The target, a bacterial protein of extracellular solute-binding protein family 1: MRRREFLKYSAMGAMGTMLGTVPGLSWAADKAVHWLTWENLAYDKYVADFTKSTGISIEKGFIGSDDEQFAKIRAGGGADWDLITPGLDKVELYVAADLLQPLDLSKIPNAAKRYAPFMNTPLGKKDGQVYGLPFYWGINPIVYRADLMDKEPDWSTLFEGEKYKGRLAMRDYALEAIAIAAMYVGIPRERIFKMDDKELAECKKACIAQKKLLRTYWNSIADLTNLFATGEVVCAFSWVPPYYDLRAKGINMGMAKPKEGVIGWCDTCAIPKDASPEGAAAAHELINYVIGPDYGYKLALDGPYAISTSTARDRLTPEEQERIFIKDIGVMDSFVWKENPADYGKWVRIWNEVKAS

The starting design, an 89-residue minibinder: MTDEQKDELAEIIADDLEEIFQNQKGRSMSDSERERLKSIIRENIDELSEDSDFGSEDIDNYIEDGDSSEDLLDFILTVYIIAYYEFIR

Co-folded model of the target and the binder:
């Protein structure tokens, strides 16, 4: 059994024939967009107005992980979807495997309002064409028990914080753990994903020294949230949700964005190469909607995520803007946008050596 | 993971990377290029799976049907990315 042999051959270029057949009837009946994405981005409350205004139905599929999506599309599943949601840092792999068609930005007028990092990033592009358009984004900051710490932490707290020995946590993920070590040791932000062997060795040394301070290397956000709630962890590199979830339960949580840098992440909209012309046209309309003011406003109200454009910003209160990091737009210049280093294998091996030390 | 399972995973990953090679080069890999790629993949599987606790059934399901746990998919994609950067790019 070979996954590649599950390839589809589209007959969509062949029109059904009978005397008097209108050439467009078969494709004109396809008023749907097949969207493979994260379930919490596709709730009916976010997207019902798209269907109402355009007449285009949304046929949803849900991904469980970035890796699952890539595997599905590689195996020929790209013919089943008009719009997919790859991480910005992974678009290169899709383009290299010839899985995507380039976007027509003239069909996505809201893209002109992307925030500067998403306008200027080389990621998601090849040969001057955009294959993955920034869709929504966030950061991975320090989250901490403000009631159990005497001051706001920074990265040095996670690497030198003997006061909190056995109550700190780092994520079990080579890319982020080593990038945070790089921020701590003073590697310039623009070099973090381009470090040489000497710089990587300095990061490894910092990660090894850190190990004795940690309660755990977390790999489940639910587990980390529980460790915060019990006070077994007081400070960690974390995703944002534990901050809001535990504050809603009355726990005095803090969030810090160290000036050395904070990891930013971004997911994109991309159209599979094998999407039909009608599906691709519908996908362009959906892309414009999900980076637009209506969707962006609704998404921002429910959680800590911003769309890639400023289209919804003026509809939000200053508090709502601050929650999703768009109140002071200049703060985005301080984020270290996640990408794969060319020598990623060295990062994985270093991280395994740290954990085994 | 057994040596047989490692060899089968390496073949699957090599097949996937062969497609990228053909898209970029306009030709199939030579036998020697393919063997070098499989050696790179197998070395990374050996090194990175050393302390891994993947279930044998989970690996067999992936080999047969492409279905696996999230942890195994993460591992496979990691090896795929490393081999892409070391051999293709």
């Amino acid at each position: 059994m070979r996954r590649r042999e599950f390839l589809k051959y589209s007959a969509m270029g062949a029109m059904g024939t009978m005397l008097g057949t209108v050439p467009g009837l078969s494709w004109a009946a396809d008023k749907a967009v097949h969207w493979l994405t994260w379930e919490n981005l596709a709730y009916d409350k976010y997207v019902a107005d798209f269907t109402k205004s355009t007449g285009i139905s949304i046929e949803k599929g849900f991904i469980g992980s970035d890796d699952e999506q890539f595997a599905k599309i590689r195996a020929g599943g790209g013919a089943d979807w008009d719009l997919i949601t790859p991480g910005l840092d992974k678009v290169e792999l899709y383009v290299a495997a010839d899985l995507l068609q380039p976007l027509d930005l003239s069909k996505i007028p809201n893209a002109a309002k992307r925030y500067a990092p998403f306008m200027n990033t080389p990621l998601g592009k090849k040969d001057g064409q955009v294959y993955g358009l920034p869709f929504y984004w966030g950061i991975n900051p320090i989250v901490y028990r403000a009631d159990l710490m005497d001051k706001e932490p920074d990265w040095s707290t996670l690497f030198e914080g003997e006061k909190y020995k056995g109550r700190l946590a780092m994520r079990d993920y080579a890319l982020e753990a080593i990038a945070i070590a790089a921020m701590y040791v003073g590697i310039p932000r623009e070099r973090i994903f381009k470090m040489d062997d000497k710089e990587l060795a300095e990061c490894k040394k910092a990660c090894i020294a850190q190990k004795k301070l940690l309660r755990t290397y977390w790999n489940s956000i639910a587990d980390l949230t529980n460790l915060f709630a019990t006070g077994e962890v007081v400070c960690a590199f974390s995703w944002v949700p534990p901050y809001y979830d535990l504050r809603a339960k009355g726990i005095n949580m803090g969030m810090a964005k160290p000036k050395e840098g904070v990891i930013g992440w971004c997911d994109t909209c991309a159209i599979p190469k094998d999407a039909s012309p009608e599906g691709a046209a519908a996908a362009h309309e959906l892309i414009n909607y999900v980076i637009g003011p209506d969707y962006g406003y609704k998404l921002a109200l429910d959680g800590p995520y911003a769309i890639s454009t400023s289209t919804a910003r003026d509809r939000l209160t200053p508090e709502e803007q601050e929650r999703i990091f768009i109140k002071d737009i200049g703060v985005m210049d301080s984020f270290v946008w996640k990408e794969n280093p060319a020598d990623y294998g060295k990062w994985v091996r270093i991280w395994n050596e740290v954990k085994a030390s | 993971m057994t040596d047989e399972q490692k060899d089968e995973l390496a073949e699957i990953i090599a097949d996937d990377l062969e497609e990228i090679f053909q898209n970029q080069k306009g030709r199939s890999m030579s036998d020697s290029e393919r063997e070098r790629l499989k050696s790179i993949i197998r070395e990374n599987i050996d090194e990175l799976s050393e302390d891994s606790d993947f279930g044998s059934e989970d690996i067999d399901n992936y080999i047969e049907d492409g279905d696996s746990s999230e942890d195994l998919l993460d591992f496979i994609l990691t090896v795929y990315i490393i081999a892409y950067y070391e051999f293709i790019r």

The site combines a hydrophobic patch (target Phe70, Leu93 and Ala96) with a helix bearing Gly345 and Val348. Around them lie the target's acidic Asp67 and Glu92 and basic Arg74 and Arg349. The binder lays helix 4 across this surface, while helices 1 and 2 reach the two arginines. All structures and effects on binding described here are computed, so they are plausible estimates and not measurements. Each mutant is compared with the template, the best design up to that point.

The first mutant, L73V with L77F in helix 4, is expected to hurt binding. Binder Val73 settles against target Asp67, which leucine only grazed, and Phe77 adds target Leu93 to that position's contacts with Asp67 and Phe70. More contact need not mean a better fit, though either mutation could be responsible. Both are dropped.

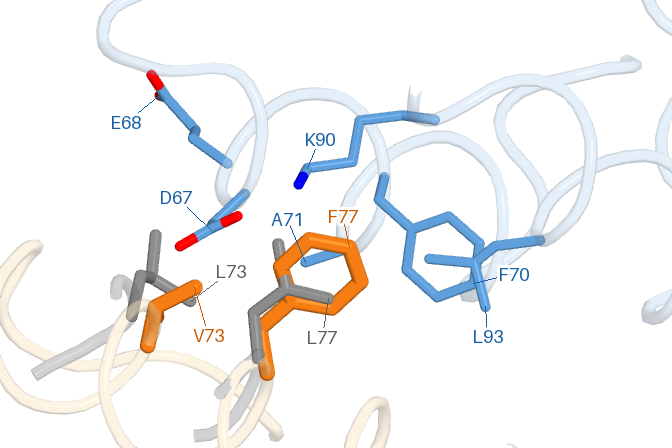
L77F and L73V, with old side chains in gray, new ones in orange and target residues, including Asp67, Phe70 and Leu93, in blue. Each close-up shows one of several predicted models, with close polar atoms joined by dashes; some don't hold up in repeat predictions, and the text doesn't count them.

Pairing E70S with L73N, again in helix 4, is also expected to hurt. Binder position 70 loses its faint contact with target Gly64 and Ser65, and Asn73 only brushes target Ala71. Elsewhere, binder Glu47 comes near target Glu353, a possible repulsion. The template stays as it is.

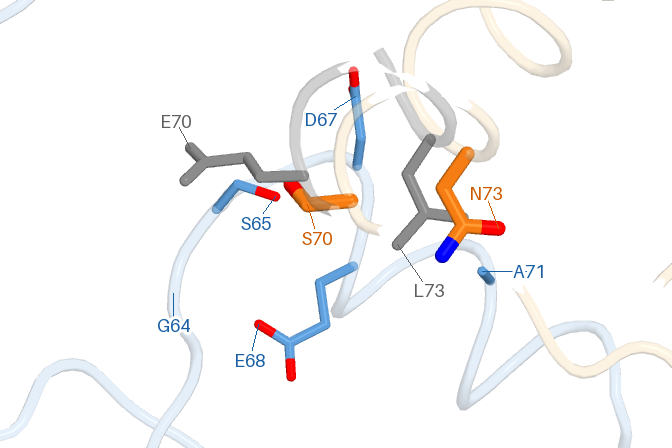
L73N and E70S beside target Gly64, Ser65, Asp67, Glu68 and Ala71.

Y80R is expected to hurt badly and is discarded. Tyr80 of binder helix 4 rests on target Phe70, whereas with arginine the binder cannot be placed reliably at all. Trading an aromatic ring for a charge beside the hydrophobic patch probably removes an anchor.

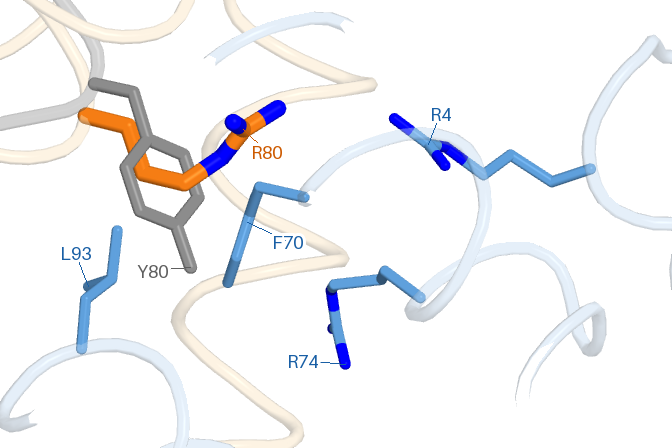
Y80R with target Arg4, Phe70, Arg74 and Leu93.

L77M, one turn back along the helix, is expected to help. Methionine touches target Asp67 and Phe70 just as leucine did, but the binder shifts and its Ile81 leaves target Leu93. The contacts alone do not explain the gain; perhaps a flexible, unbranched chain fits here more easily. This mutant becomes the template.

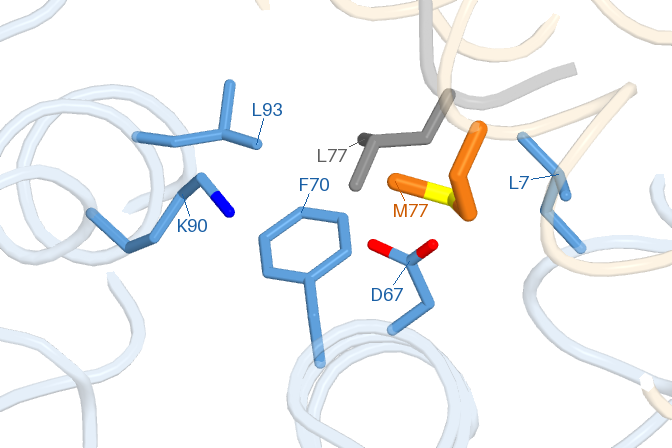
L77M among target Asp67, Phe70, Lys90 and Leu93.

Little change in binding is expected from R89K, in the binder's terminal loop. Lysine preserves both the packing and the salt bridge with target Glu92, suggesting that either positive side chain serves. The template retains arginine.

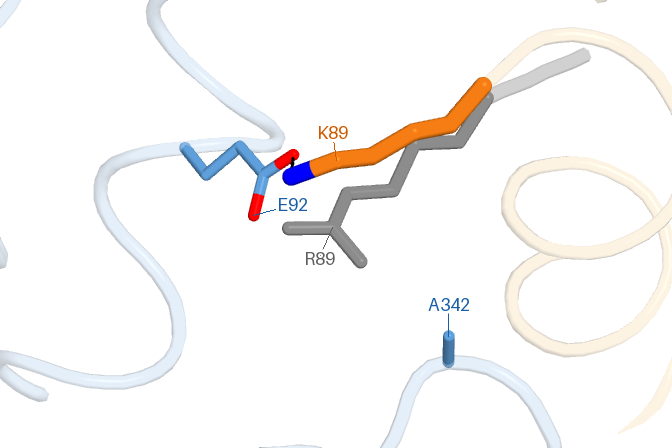
R89K beside target Glu92 and Ala342.

Together, Q24M in helix 1 and Y85N in helix 4 are expected to help. Binder Met24 lies against target Ala96, which glutamine scarcely reached. Binder Asn85 gives up tyrosine's hydrogen bond to target Glu92, but its short amide bonds to target Asn340 and the backbone of Pro341. Binder Ile82 also gains target Tyr344, and binder Arg89 bonds to the Asn340 backbone. The benefit could come from added hydrophobic contact, a closer polar fit to the loop, or both. Both mutations enter the template.

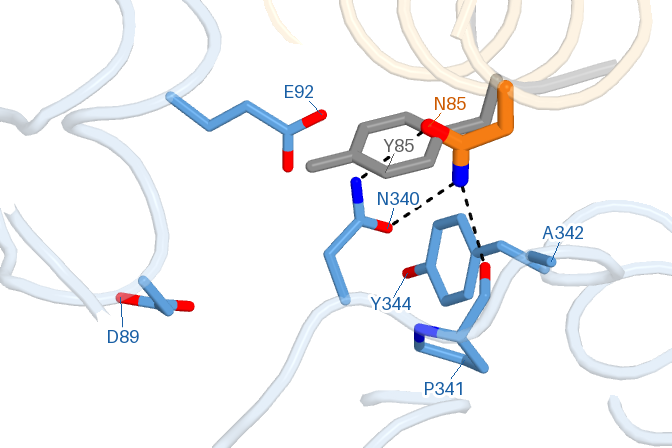
Y85N with target Glu92, Asn340, Pro341 and Ala342.

The mutant carrying I63L in helix 3 and L73Y in helix 4 is expected to hurt severely. Binder position 63 loses only a marginal contact with target Arg4. Binder Leu73 by now rests on target Asp67 and Ala71, and tyrosine exchanges Asp67 for Glu68. The ring may be too bulky here, although its effect is not isolated. Neither mutation is kept.

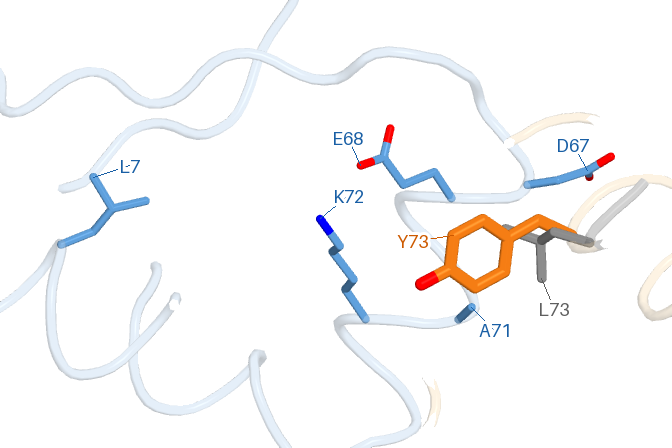
L73Y near target Asp67, Glu68 and Ala71.

E8Q and E19Q, both in helix 1, are expected neither to help nor to hurt as a pair. They remove salt bridges to target Arg3 and Arg74, respectively, and some packing on target Phe6 disappears. Binder Glu19 also sat near the like charge of target Glu5, so relief may offset loss, or these bridges may simply matter little. The template is unchanged.

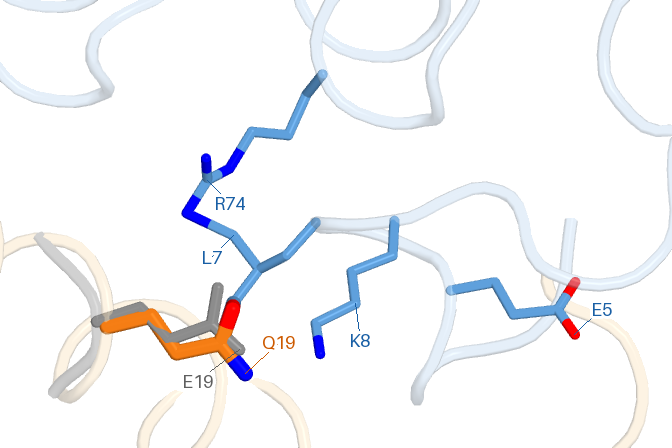
E19Q with target Glu5, Lys8 and Arg74.

Combining D16E in helix 1 with E47R in helix 2 is expected to hurt greatly, and the pair is rejected. Binder position 16 trades its salt bridge with target Arg74 for one with Arg3 and loses target Phe6. At binder position 47, a salt bridge to target Arg349 gives way to two adjacent positive charges. That repulsion is a likely cause, but the lost Arg74 bridge may contribute.

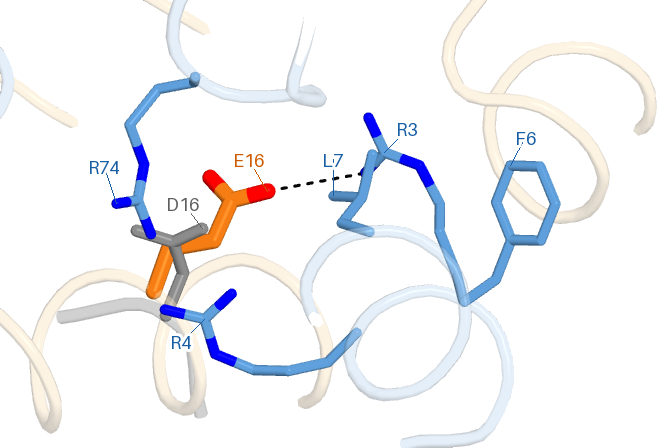
D16E among target Arg3, Phe6 and Arg74.

On its own, Y84M in helix 4 is expected to hurt a great deal. Binder Tyr84 hydrogen-bonds to target Glu92 and lies across Glu92, Leu93 and Ala96. Methionine keeps only Ala96, and several other binder contacts slip. Tyrosine seems to suit this boundary between polar and nonpolar surface because it supplies both a hydroxyl and a broad ring. It stays in the template.

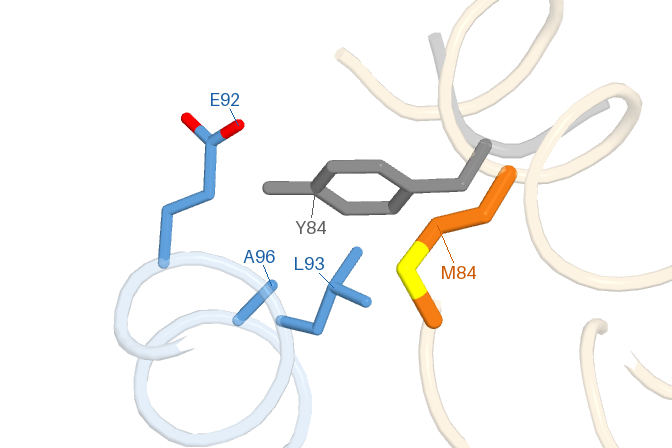
Y84M beside target Glu92, Leu93 and Ala96.

E64V, in helix 3, is expected to make no real difference and is not adopted. A backbone hydrogen bond with target Arg4 disappears, along with some packing on target Phe6. This again suggests that contacts with the target's N-terminal segment contribute little.

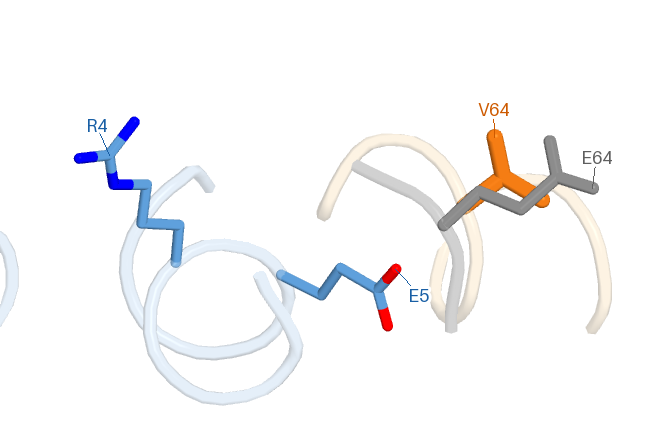
E64V with target Arg4 and Glu5.

The helix 4 mutation I82M is expected to hurt. Binder Ile82 sits against target Tyr344 and Gly345, while methionine keeps Gly345 but exchanges Tyr344 for Val348. Some contacts with target Phe6 also go. The compact, branched isoleucine may better fit the shallow surface over the glycine, and the template keeps it.

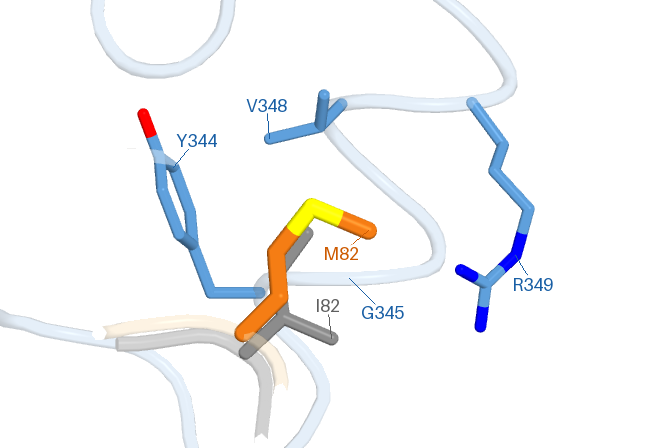
I82M against target Tyr344, Gly345, Val348 and Arg349.

With E19D in helix 1 and E47Q in helix 2, expected binding is about the same, so neither is carried forward. The shorter binder Asp19 loses the salt bridge to target Arg74, while binder Gln47 holds target Arg349 through a hydrogen bond and packing. A neutral polar partner therefore appears sufficient for Arg349.

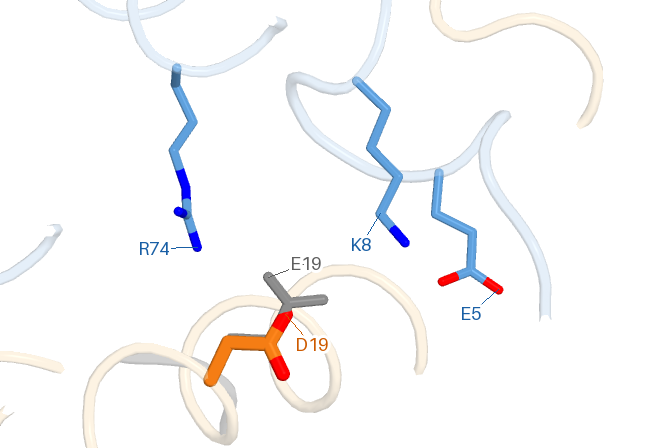
E19D near target Glu5, Lys8 and Arg74.

I20A in helix 1, joined by D74S in helix 4, is expected to help. Binder Asp74 faced the like charge of target Asp67, and serine replaces that pairing with a hydrogen bond. Binder Ala20 keeps target Ala96 but releases Ala97. The binder shifts, bringing its Asn23 to the backbone of target Val95 and its Met24 onto target Lys126, while shedding contacts with target Phe6. Relief of repulsion is an attractive explanation, though the smaller alanine may also let helix 1 settle. Both mutations join the template.

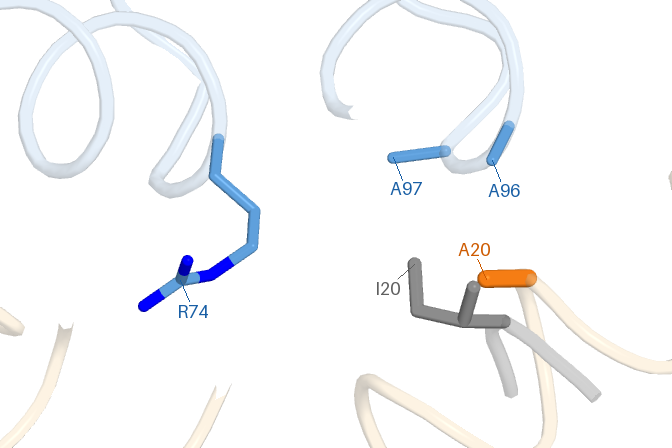
I20A with target Arg74, Ala96 and Ala97.

I41L, in helix 2, is expected to leave binding much as it is. Neither side chain makes lasting contact with the target, and the small packing changes elsewhere appear inconsequential. Isoleucine remains.

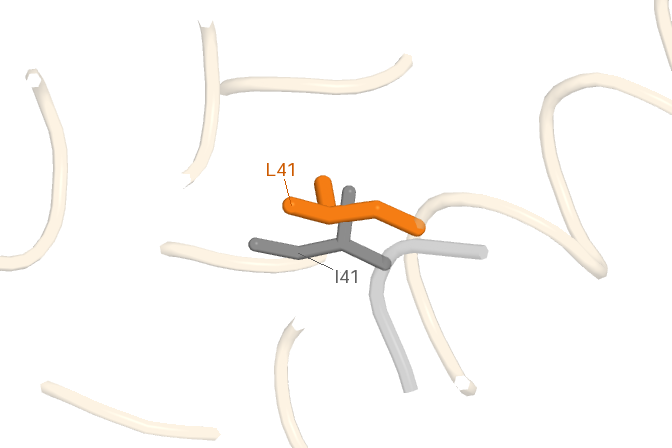
I41L, with no target residue close enough to be drawn.

The best design carries I20A, Q24M, D74S, L77M and Y85N, and is predicted to bind far better than the starting design: MTDEQKDELAEIIADDLEEAFQNMKGRSMSDSERERLKSIIRENIDELSEDSDFGSEDIDNYIEDGDSSEDLLSFIMTVYIIAYNEFIR

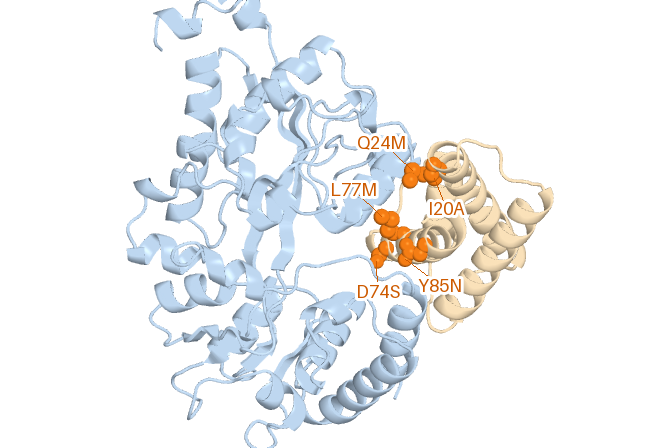
The whole final complex, with the target in pale blue, the binder in pale orange and side chains that differ from the start as orange spheres.

The predictions favor a binder whose helix 4 carries the interface, with Tyr80 on target Phe70 and Tyr84 spanning target Glu92, Leu93 and Ala96. Around these rings, hydrophobic shape seems to matter position by position: flexible methionine at 77, branched isoleucine at 82 and probably leucine at 73, although that residue is never changed alone. Small polar side chains are favored at binder position 74, facing target Asp67, and at 85, facing the target's Asn340 loop. So are alanine at 20 and methionine at 24 over target Ala96, though the evidence for all four comes from paired mutations.

At the rim, the predictions favor keeping binder Asp16 for target Arg74, an acid or amide at binder position 47 for target Arg349, and a positive side chain at binder position 89 for target Glu92. They offer little reward for contacts with the target's N-terminal segment, and they argue against giving up either central tyrosine or placing like charges beside target Asp67 and Arg349.